# A minibinder on the strands and loops of a thiamine-binding protein domain

The surface this binder covered ran from a pair of strands, across an exposed loop, to the start of a helix, with a second loop alongside. It belonged to a thiamine-binding protein domain-containing protein from Planctomycetota.

Target sequence: MRVQAEVSLYPLRTGKLSGPVKEFCDVLRSHGLSVETRSMSTLVTGESDKLFDAVKEGFDVAAQRTEIVIDCRISNACPEAAGQKLTENERVD

Starting binder, 81 residues: GRPLPSLDVMDRVMPPAEGMRTFAQSRAGRAEALRKLREYRREYLAEADSEAERRRIRRVFGDMRRYILRVFELLLERASR

Computed backbone of the complex, before any changes:
């Protein structure tokens, strides 16, 4: 089923965030998910099976570097579940 | 407006791993990170060309501040266990 999630990665023992965050987002994209980078979080849209698989792999990759926390809010109540276009993510709110 | 390079700023303000090992280091590291973030915020606001850009800068830096607070909350919570 189509889902949308807001995901925040918190590497706890590193002063360099860009590497771990880029790797995490690359893993999400490799699973065929739509990934929109926010200032300090990531909006992810796609099939629920792919989302959970991607977050699991992304966790494993990030955890190799340091202790981490992932905050994740997942819903099937999003506009995307009604056949919304995935490429309209640049609208000003 | 293009998104600000928030992760670049975060990489510049966060203390190195060696400075986050103890409770005292983490408290000092949090204070220093927030001080540096305020300095960068001031610089970005000074260069902004419009009120819309200034509002976006304030929002993005607010998000970064909350993220810093969350990281150190998690670090300090773990140190107290």
């Amino acid at each position: 089923m189509r889902v949308q999630a807001e995901v925040s990665l918190y590497p706890l023992r590193t002063g360099k965030l860009s590497g771990p965050v880029k790797e995490f987002c690359d893993v999400l994209r490799s699973h065929g998910l739509s990934v929109e980078t926010r200032s300090m979080s990531t909006l992810v849209t796609g099939e629920s099976d792919k989302l959970f698989d991607a977050v699991k792999e992304g966790f494993d990759v990030a955890a190799q570097r340091t202790e981490i926390v992932i905050d994740c809010r997942i819903s099937n109540a999003c506009p995307e579940a009604a056949g919304q276009k995935l490429t309209e993510n640049e609208r000003v709110d | 407006g293009r998104p600000l390079p928030s992760l670049d700023v975060m990489d510049r303000v966060m203390p190195p791993a060696e400075g986050m090992r103890t409770f005292a280091q983490s408290r000092a590291g949090r204070a220093e990170a927030l001080r540096k973030l305020r300095e960068y915020r001031r610089e970005y606001l000074a260069e902004a060309d419009s009120e819309a850009e200034r509002r976006r800068i304030r929002r993005v830096f607010g998000d970064m501040r909350r993220y810093i607070l969350r990281v150190f909350e998690l670090l300090l919570e773990r140190a107290s266990r």

All the structures we will look at were computed, and every effect was judged from a predicted interface, not measured.

On the target, the strands contributed L9, Y10, P11, V69 and D71, the loop spanned L12 to K16, the helix offered L17, S18, V21 and K22, and the second loop held S39 and M40. The binder met these with helix 1, the loop after it, and helix 3. A script chose the substitutions, making each in the best design so far, which we will call the parent.

## Target Y10 and the neighboring loop and helix

We begin with V71L in the binder's helix 3, where valine rested against target Y10. Under this substitution, the predicted affinity rose sharply. Leucine kept the Y10 contact, and binder M14 now reached target L17. The longer side chain probably filled the space better while staying nonpolar and flexible, and it also suits a helix better than valine does. This variant became the parent.

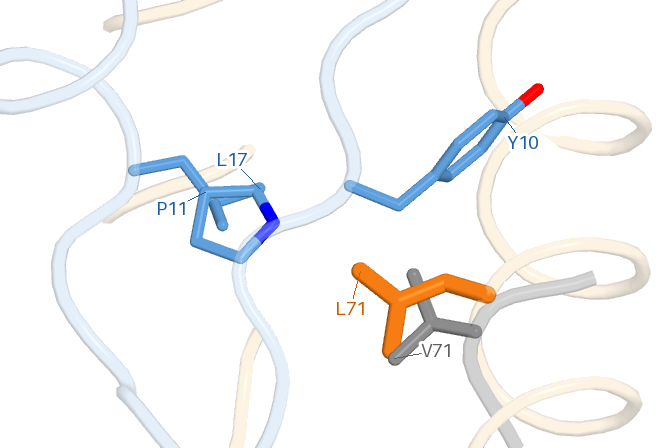
V71L near target Y10, P11 and L17, with the old side chain in gray, the new one in orange and target residues in blue. Only one of the repeated predictions is pictured each time, with dashes for its possible hydrogen bonds; some don't hold up in repeat predictions, and the text doesn't count them.

R21T altered a binder loop arginine that only grazed target R13. It likely made the binder neither tighter nor looser, and the parent stayed. Residue 21 now made a backbone hydrogen bond to R13, but the arginine side chain had apparently been contributing little.

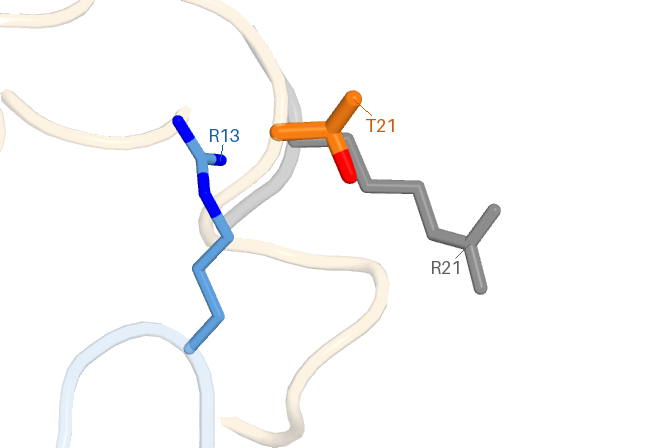
R21T beside target R13.

In the same binder loop, M14F replaced a methionine lying against target G15 and L17. The modelled complex weakened. Phenylalanine held L17 but lost G15, while binder M20 left target T14 and binder A17 met target R13. A rigid ring may have followed this surface less well than a flexible chain.

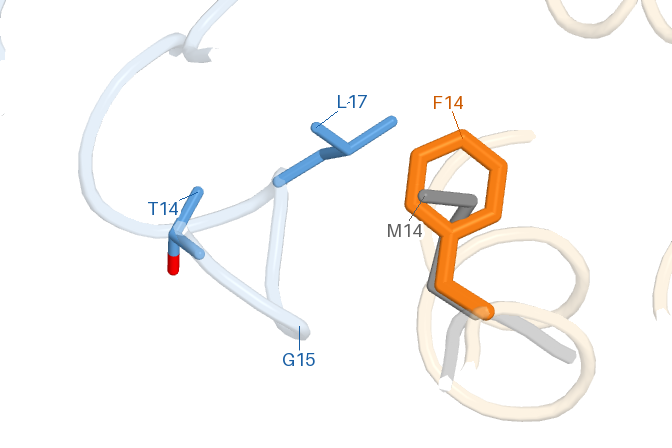
M14F with target T14, G15 and L17.

L7M took us to the binder's helix 1, where leucine touched target S18 and V21. The prediction was an equivalent binder, so the parent was kept. Methionine added target L17 and M40, but binder S6 lost its hydrogen bond to the target S39 backbone, and binder Y67 lost target L17. The gains and losses may have cancelled.

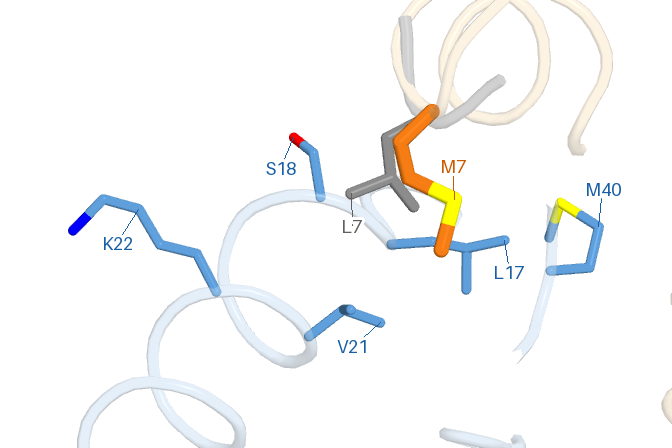
L7M among target L17, S18, V21, K22 and M40.

R21P returned to the binder arginine that brushed target R13. This variant was predicted to bind the target much worse. Proline made no lasting contact, and binder M20 came away from target T14. Since threonine had been tolerated, the likely trouble was the backbone: proline restricts its shape and has no amide hydrogen to donate.

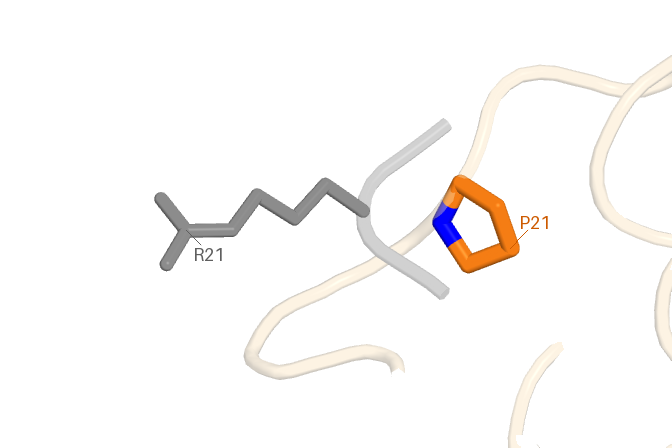
R21P, with the old binder laid onto the new pose and no target residue near enough to draw.

## Helix 3 and the binder's loop

Binder Y67 hydrogen-bonded to the backbone of target L9 and nestled against target Y10, L17 and M40. Under Y67M, the computed affinity fell steeply. Methionine retained Y10 and M40 but lost both the hydrogen bond and L17, although binder L71 picked up target P11. Tyrosine seemed to do two jobs, covering nonpolar surface with its ring and reaching the strand with its hydroxyl.

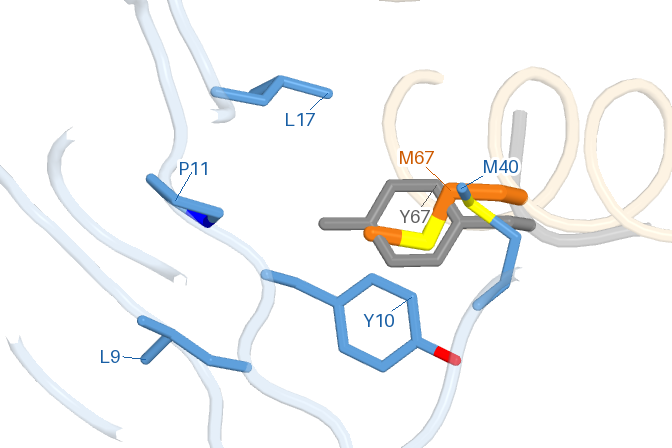
Y67M with target L9, Y10, P11, L17 and M40.

One turn earlier, D63N changed a binder aspartate that hydrogen-bonded to target S39. It likely left the binder about as tight as the parent, which remained in place. Asparagine kept the bond and leaned on S39, and binder L7 reached target K22. A neutral serine can pair with either side chain, so the charge appeared dispensable.

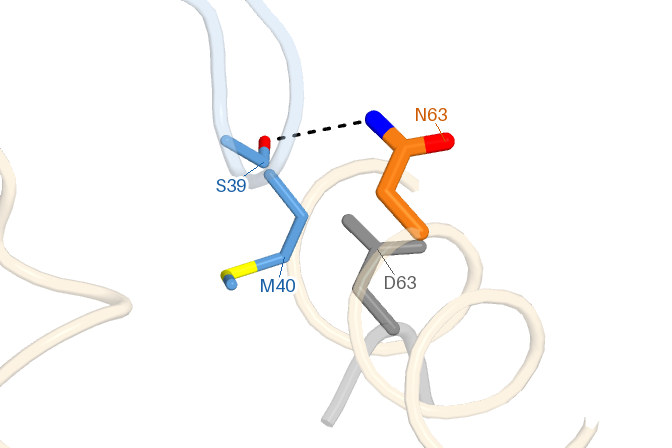
D63N next to target S39 and M40.

P15A substituted a binder loop proline that lay just within reach of target T14 and G15. With it, the predicted complex weakened. Alanine only skimmed G15, and binder M20 lost target T14, though binder L71 gained target L12. Proline had touched so little that its value probably lay in holding the loop's shape.

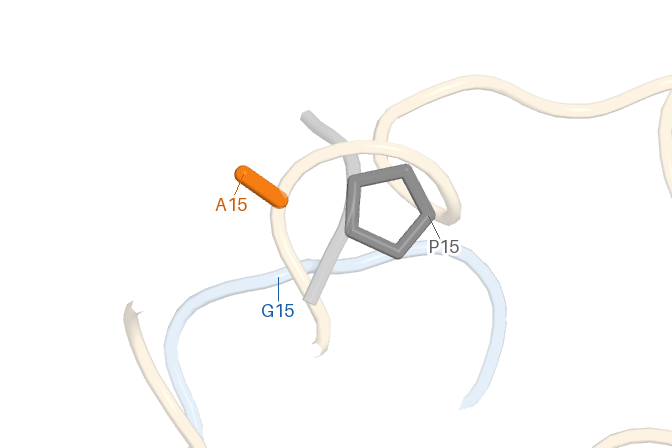
P15A beside target G15.

Y67H put a different ring in place of the binder tyrosine that bonded to target L9 and touched Y10, L17 and M40. The model indicated an impaired binder, though the loss was smaller than with methionine. Histidine also kept Y10 and M40 while losing the L9 bond and L17, which binder L71 now contacted. A ring may have helped, but this one was presumably too short to do all of tyrosine's work.

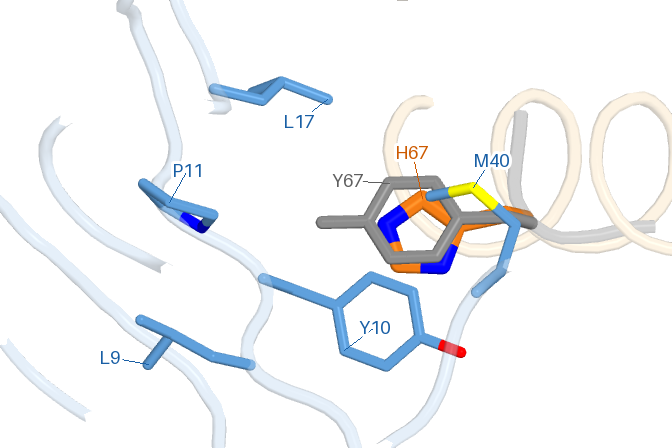
Y67H with target L9, Y10, P11, L17 and M40.

L71R placed a charge where the binder's leucine met target Y10. The variant was expected to bind the target worse. Arginine touched target Y10 and L12 and hydrogen-bonded to the backbone at P11 and T14, while binder M14 lost target L17. The new bonds probably could not repay the cost of drawing a charged group out of water.

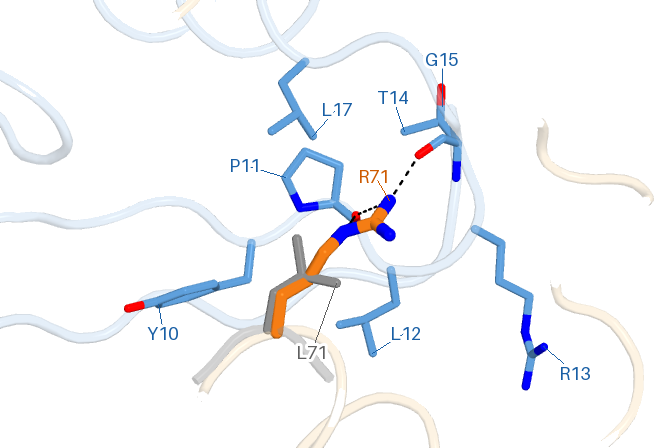
L71R with target Y10, P11, L12, R13, T14, G15 and L17.

## Around target S39

V60Y enlarged a valine in the binder's helix 3 that sat against target S39. The predicted affinity did not move appreciably, and the parent stood. Tyrosine touched the same serine, and binder Y67 lost target L17. The extra bulk found no new partner, as one might expect at the edge of an interface.

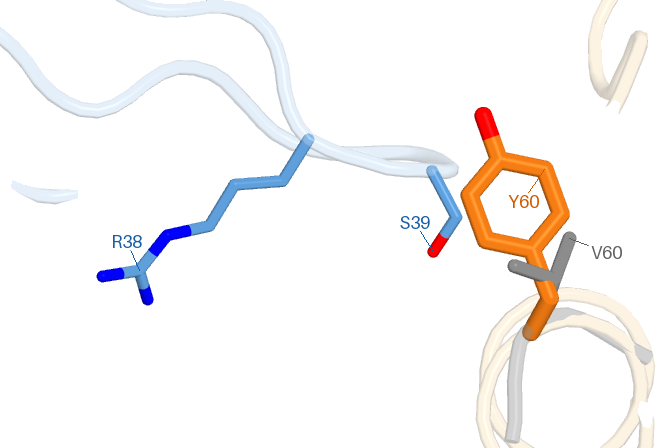
V60Y near target R38 and S39.

L4S changed a leucine near the binder's N terminus that had no persistent contact with the target. Binding was likely neither tighter nor looser, so the parent was retained. Serine made no stable contact either, suggesting that this position lay outside the working interface.

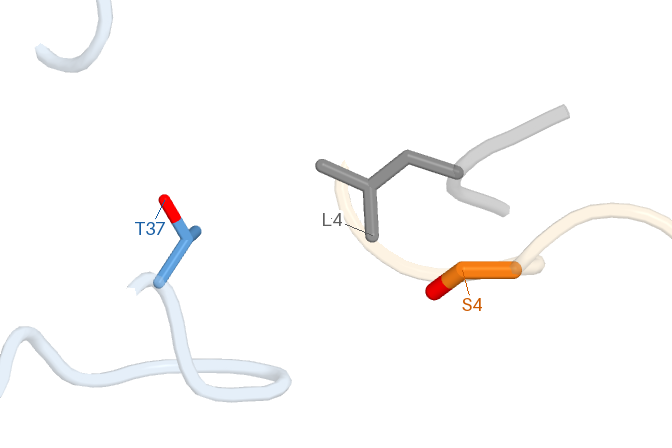
L4S with target T37.

D63S shortened the binder aspartate that hydrogen-bonded to target S39. The modelled complex held about as before, and the parent was unchanged. Serine lost the bond and only brushed target S39 and M40. Together with the asparagine result, this suggested that neither the charge nor the bond counted for much, perhaps because water could serve S39 equally well.

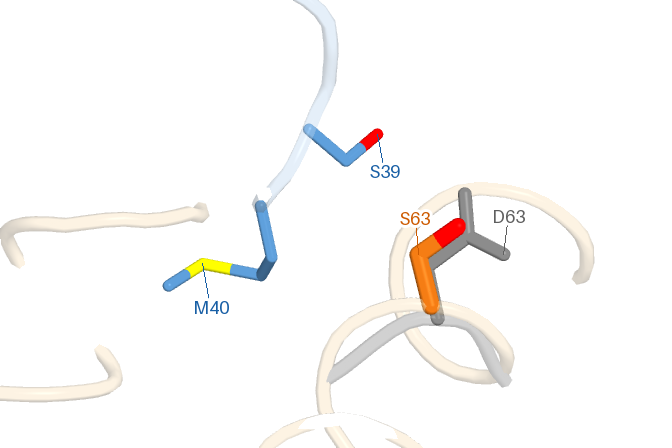
D63S next to target S39 and M40.

## Along target L12 to G15

A17L lengthened a binder loop alanine that made only glancing contact with target R13, T14 and G15. The prediction was an improved binder, and it became the parent. Leucine settled against target L12 and R13, probably covering nonpolar surface that alanine could not reach, including the stalk of the arginine. Binder L7 also gained target K22. The improvement came even though binder M14 lost target G15, binder M20 lost target T14, and binder R21 drew near the like-charged target R13.

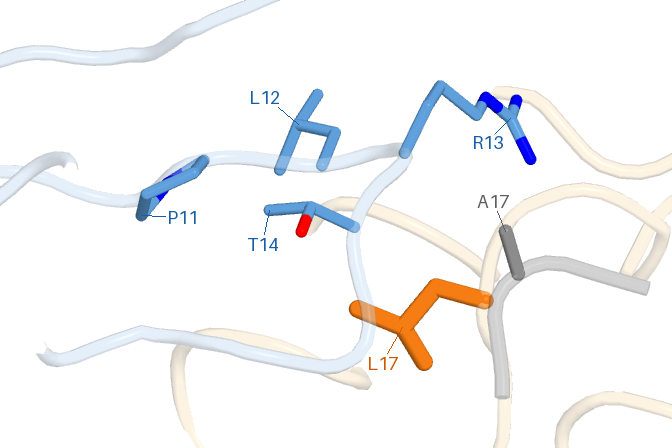
Binder substitution A17L with target P11, L12, R13 and T14.

R78E reversed the charge of a binder helix 3 arginine that, in this parent, lay against target L12. The variant was predicted to bind the target worse. Glutamate lost L12 and sat close to target E67, with which the arginine had formed a salt bridge in the starting design. Repulsion and lost packing were plausible causes. Binder L17 gained a backbone hydrogen bond to target T14, while binder D63 packed less against target S39.

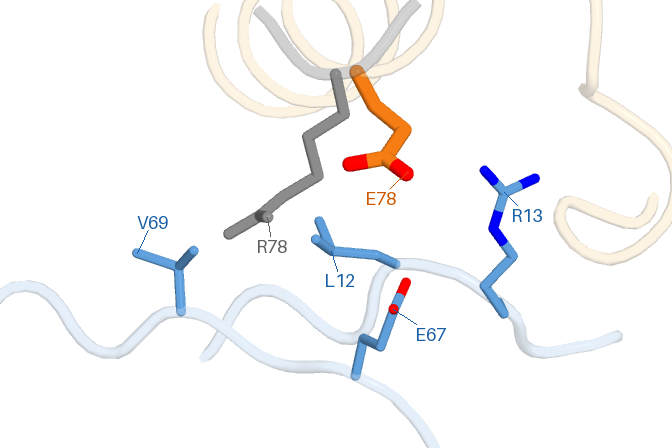
R78E with target L12, R13, E67 and V69.

E18M replaced a binder loop glutamate resting on target T14. Under it, the computed affinity dropped a long way. Methionine still touched T14, and the only contact lost was between binder L7 and target K22. The contacts did not explain so large an effect.

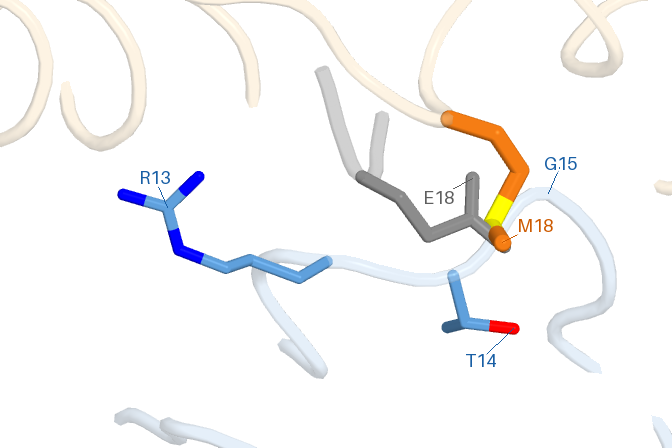
E18M with target R13, T14 and G15.

## Across the face from target S39 to Y10

V60I added one carbon to the binder valine that touched target S39. It likely bound about as tightly as the parent, which we kept. Isoleucine scarcely reached S39, binder L7 gained target M40, and binder S6 lost its bond to the target S39 backbone. As with tyrosine, side-chain size here seemed to matter little.

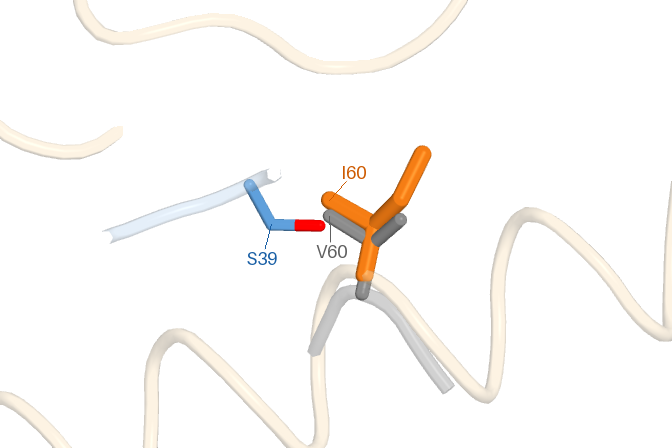
V60I beside target S39.

L7D introduced an acid where the binder's leucine lay across target S18, V21 and K22. The predicted complex weakened. Aspartate kept only S18 and made no salt bridge with K22, while binder D63 gained target M40. Given that methionine had been tolerated, the position seemed to need a nonpolar side chain long enough to cover V21.

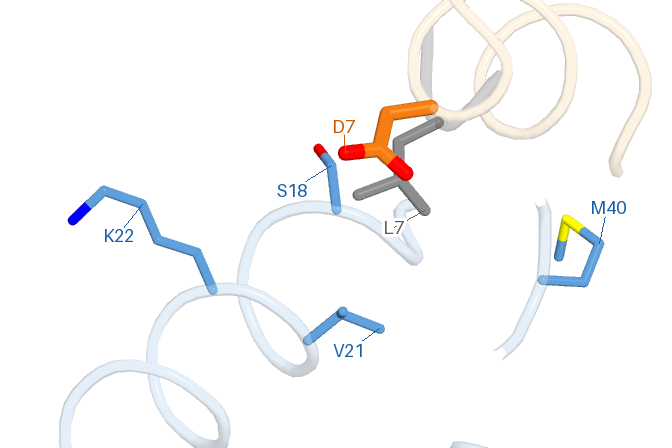
L7D with target S18, V21, K22 and M40.

L71W put the largest side chain in place of the binder leucine on target Y10. The model pointed to a severely impaired binder. Tryptophan touched target Y10 and L12 and hydrogen-bonded to the P11 backbone. Binder M14 regained target G15, but binder L17 lost target L12, binder M20 lost its backbone bond to target R13, and binder L7 lost target K22. Like arginine, tryptophan made more contacts of its own but probably crowded its neighbors.

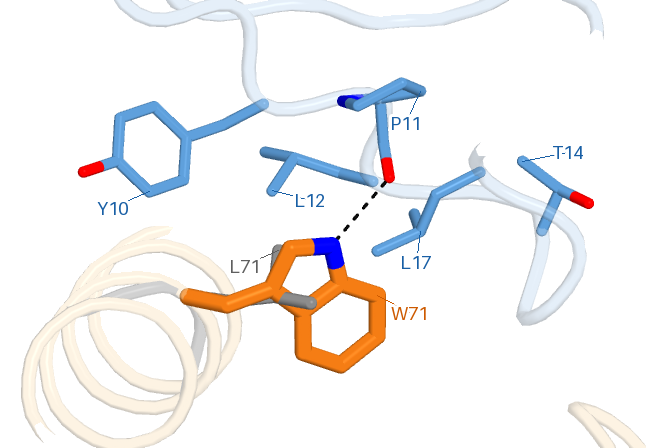
L71W with target Y10, P11, L12, T14 and L17.

## What this surface asks of a binder

The best design carried V71L and A17L. It was predicted to bind far better than the start, with a confidently modelled interface.

Final binder: GRPLPSLDVMDRVMPPLEGMRTFAQSRAGRAEALRKLREYRREYLAEADSEAERRRIRRVFGDMRRYILRLFELLLERASR

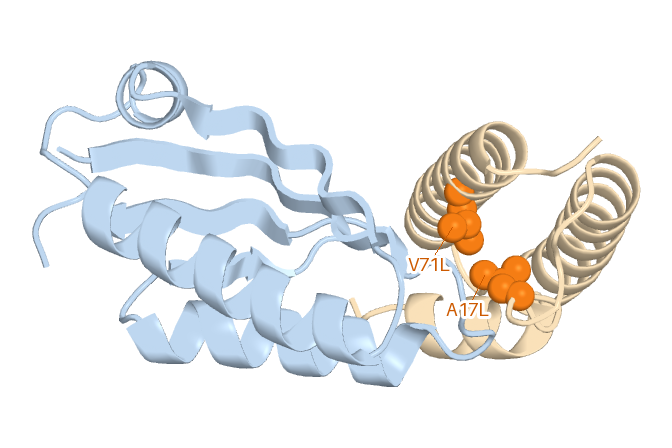
The final complex, with the target in pale blue, the binder in pale orange and the side chains that differ from the start as orange spheres.

The predictions favored medium-sized nonpolar side chains facing target Y10 and L12, with leucine at binder positions 71 and 17. They favored tyrosine at binder 67, reaching the target L9 backbone, and leucine or methionine at binder 7, over target V21. In the binder's loop they preferred M14, P15 and E18 to the alternatives tried, and in helix 3 they preferred arginine to glutamate at 78, near target E67. Binder positions 4, 60 and 63 were forgiving. Binder D11, bonded to target L17 and S18, and R70, paired with target D71, were never varied, so their importance remained untested.

The predictions argued against charge at binder 7 or 71, bulky rings at 14 or 71, and proline at 21. On this surface, they favored a side chain that fitted among its neighbors over one that simply added hydrogen bonds.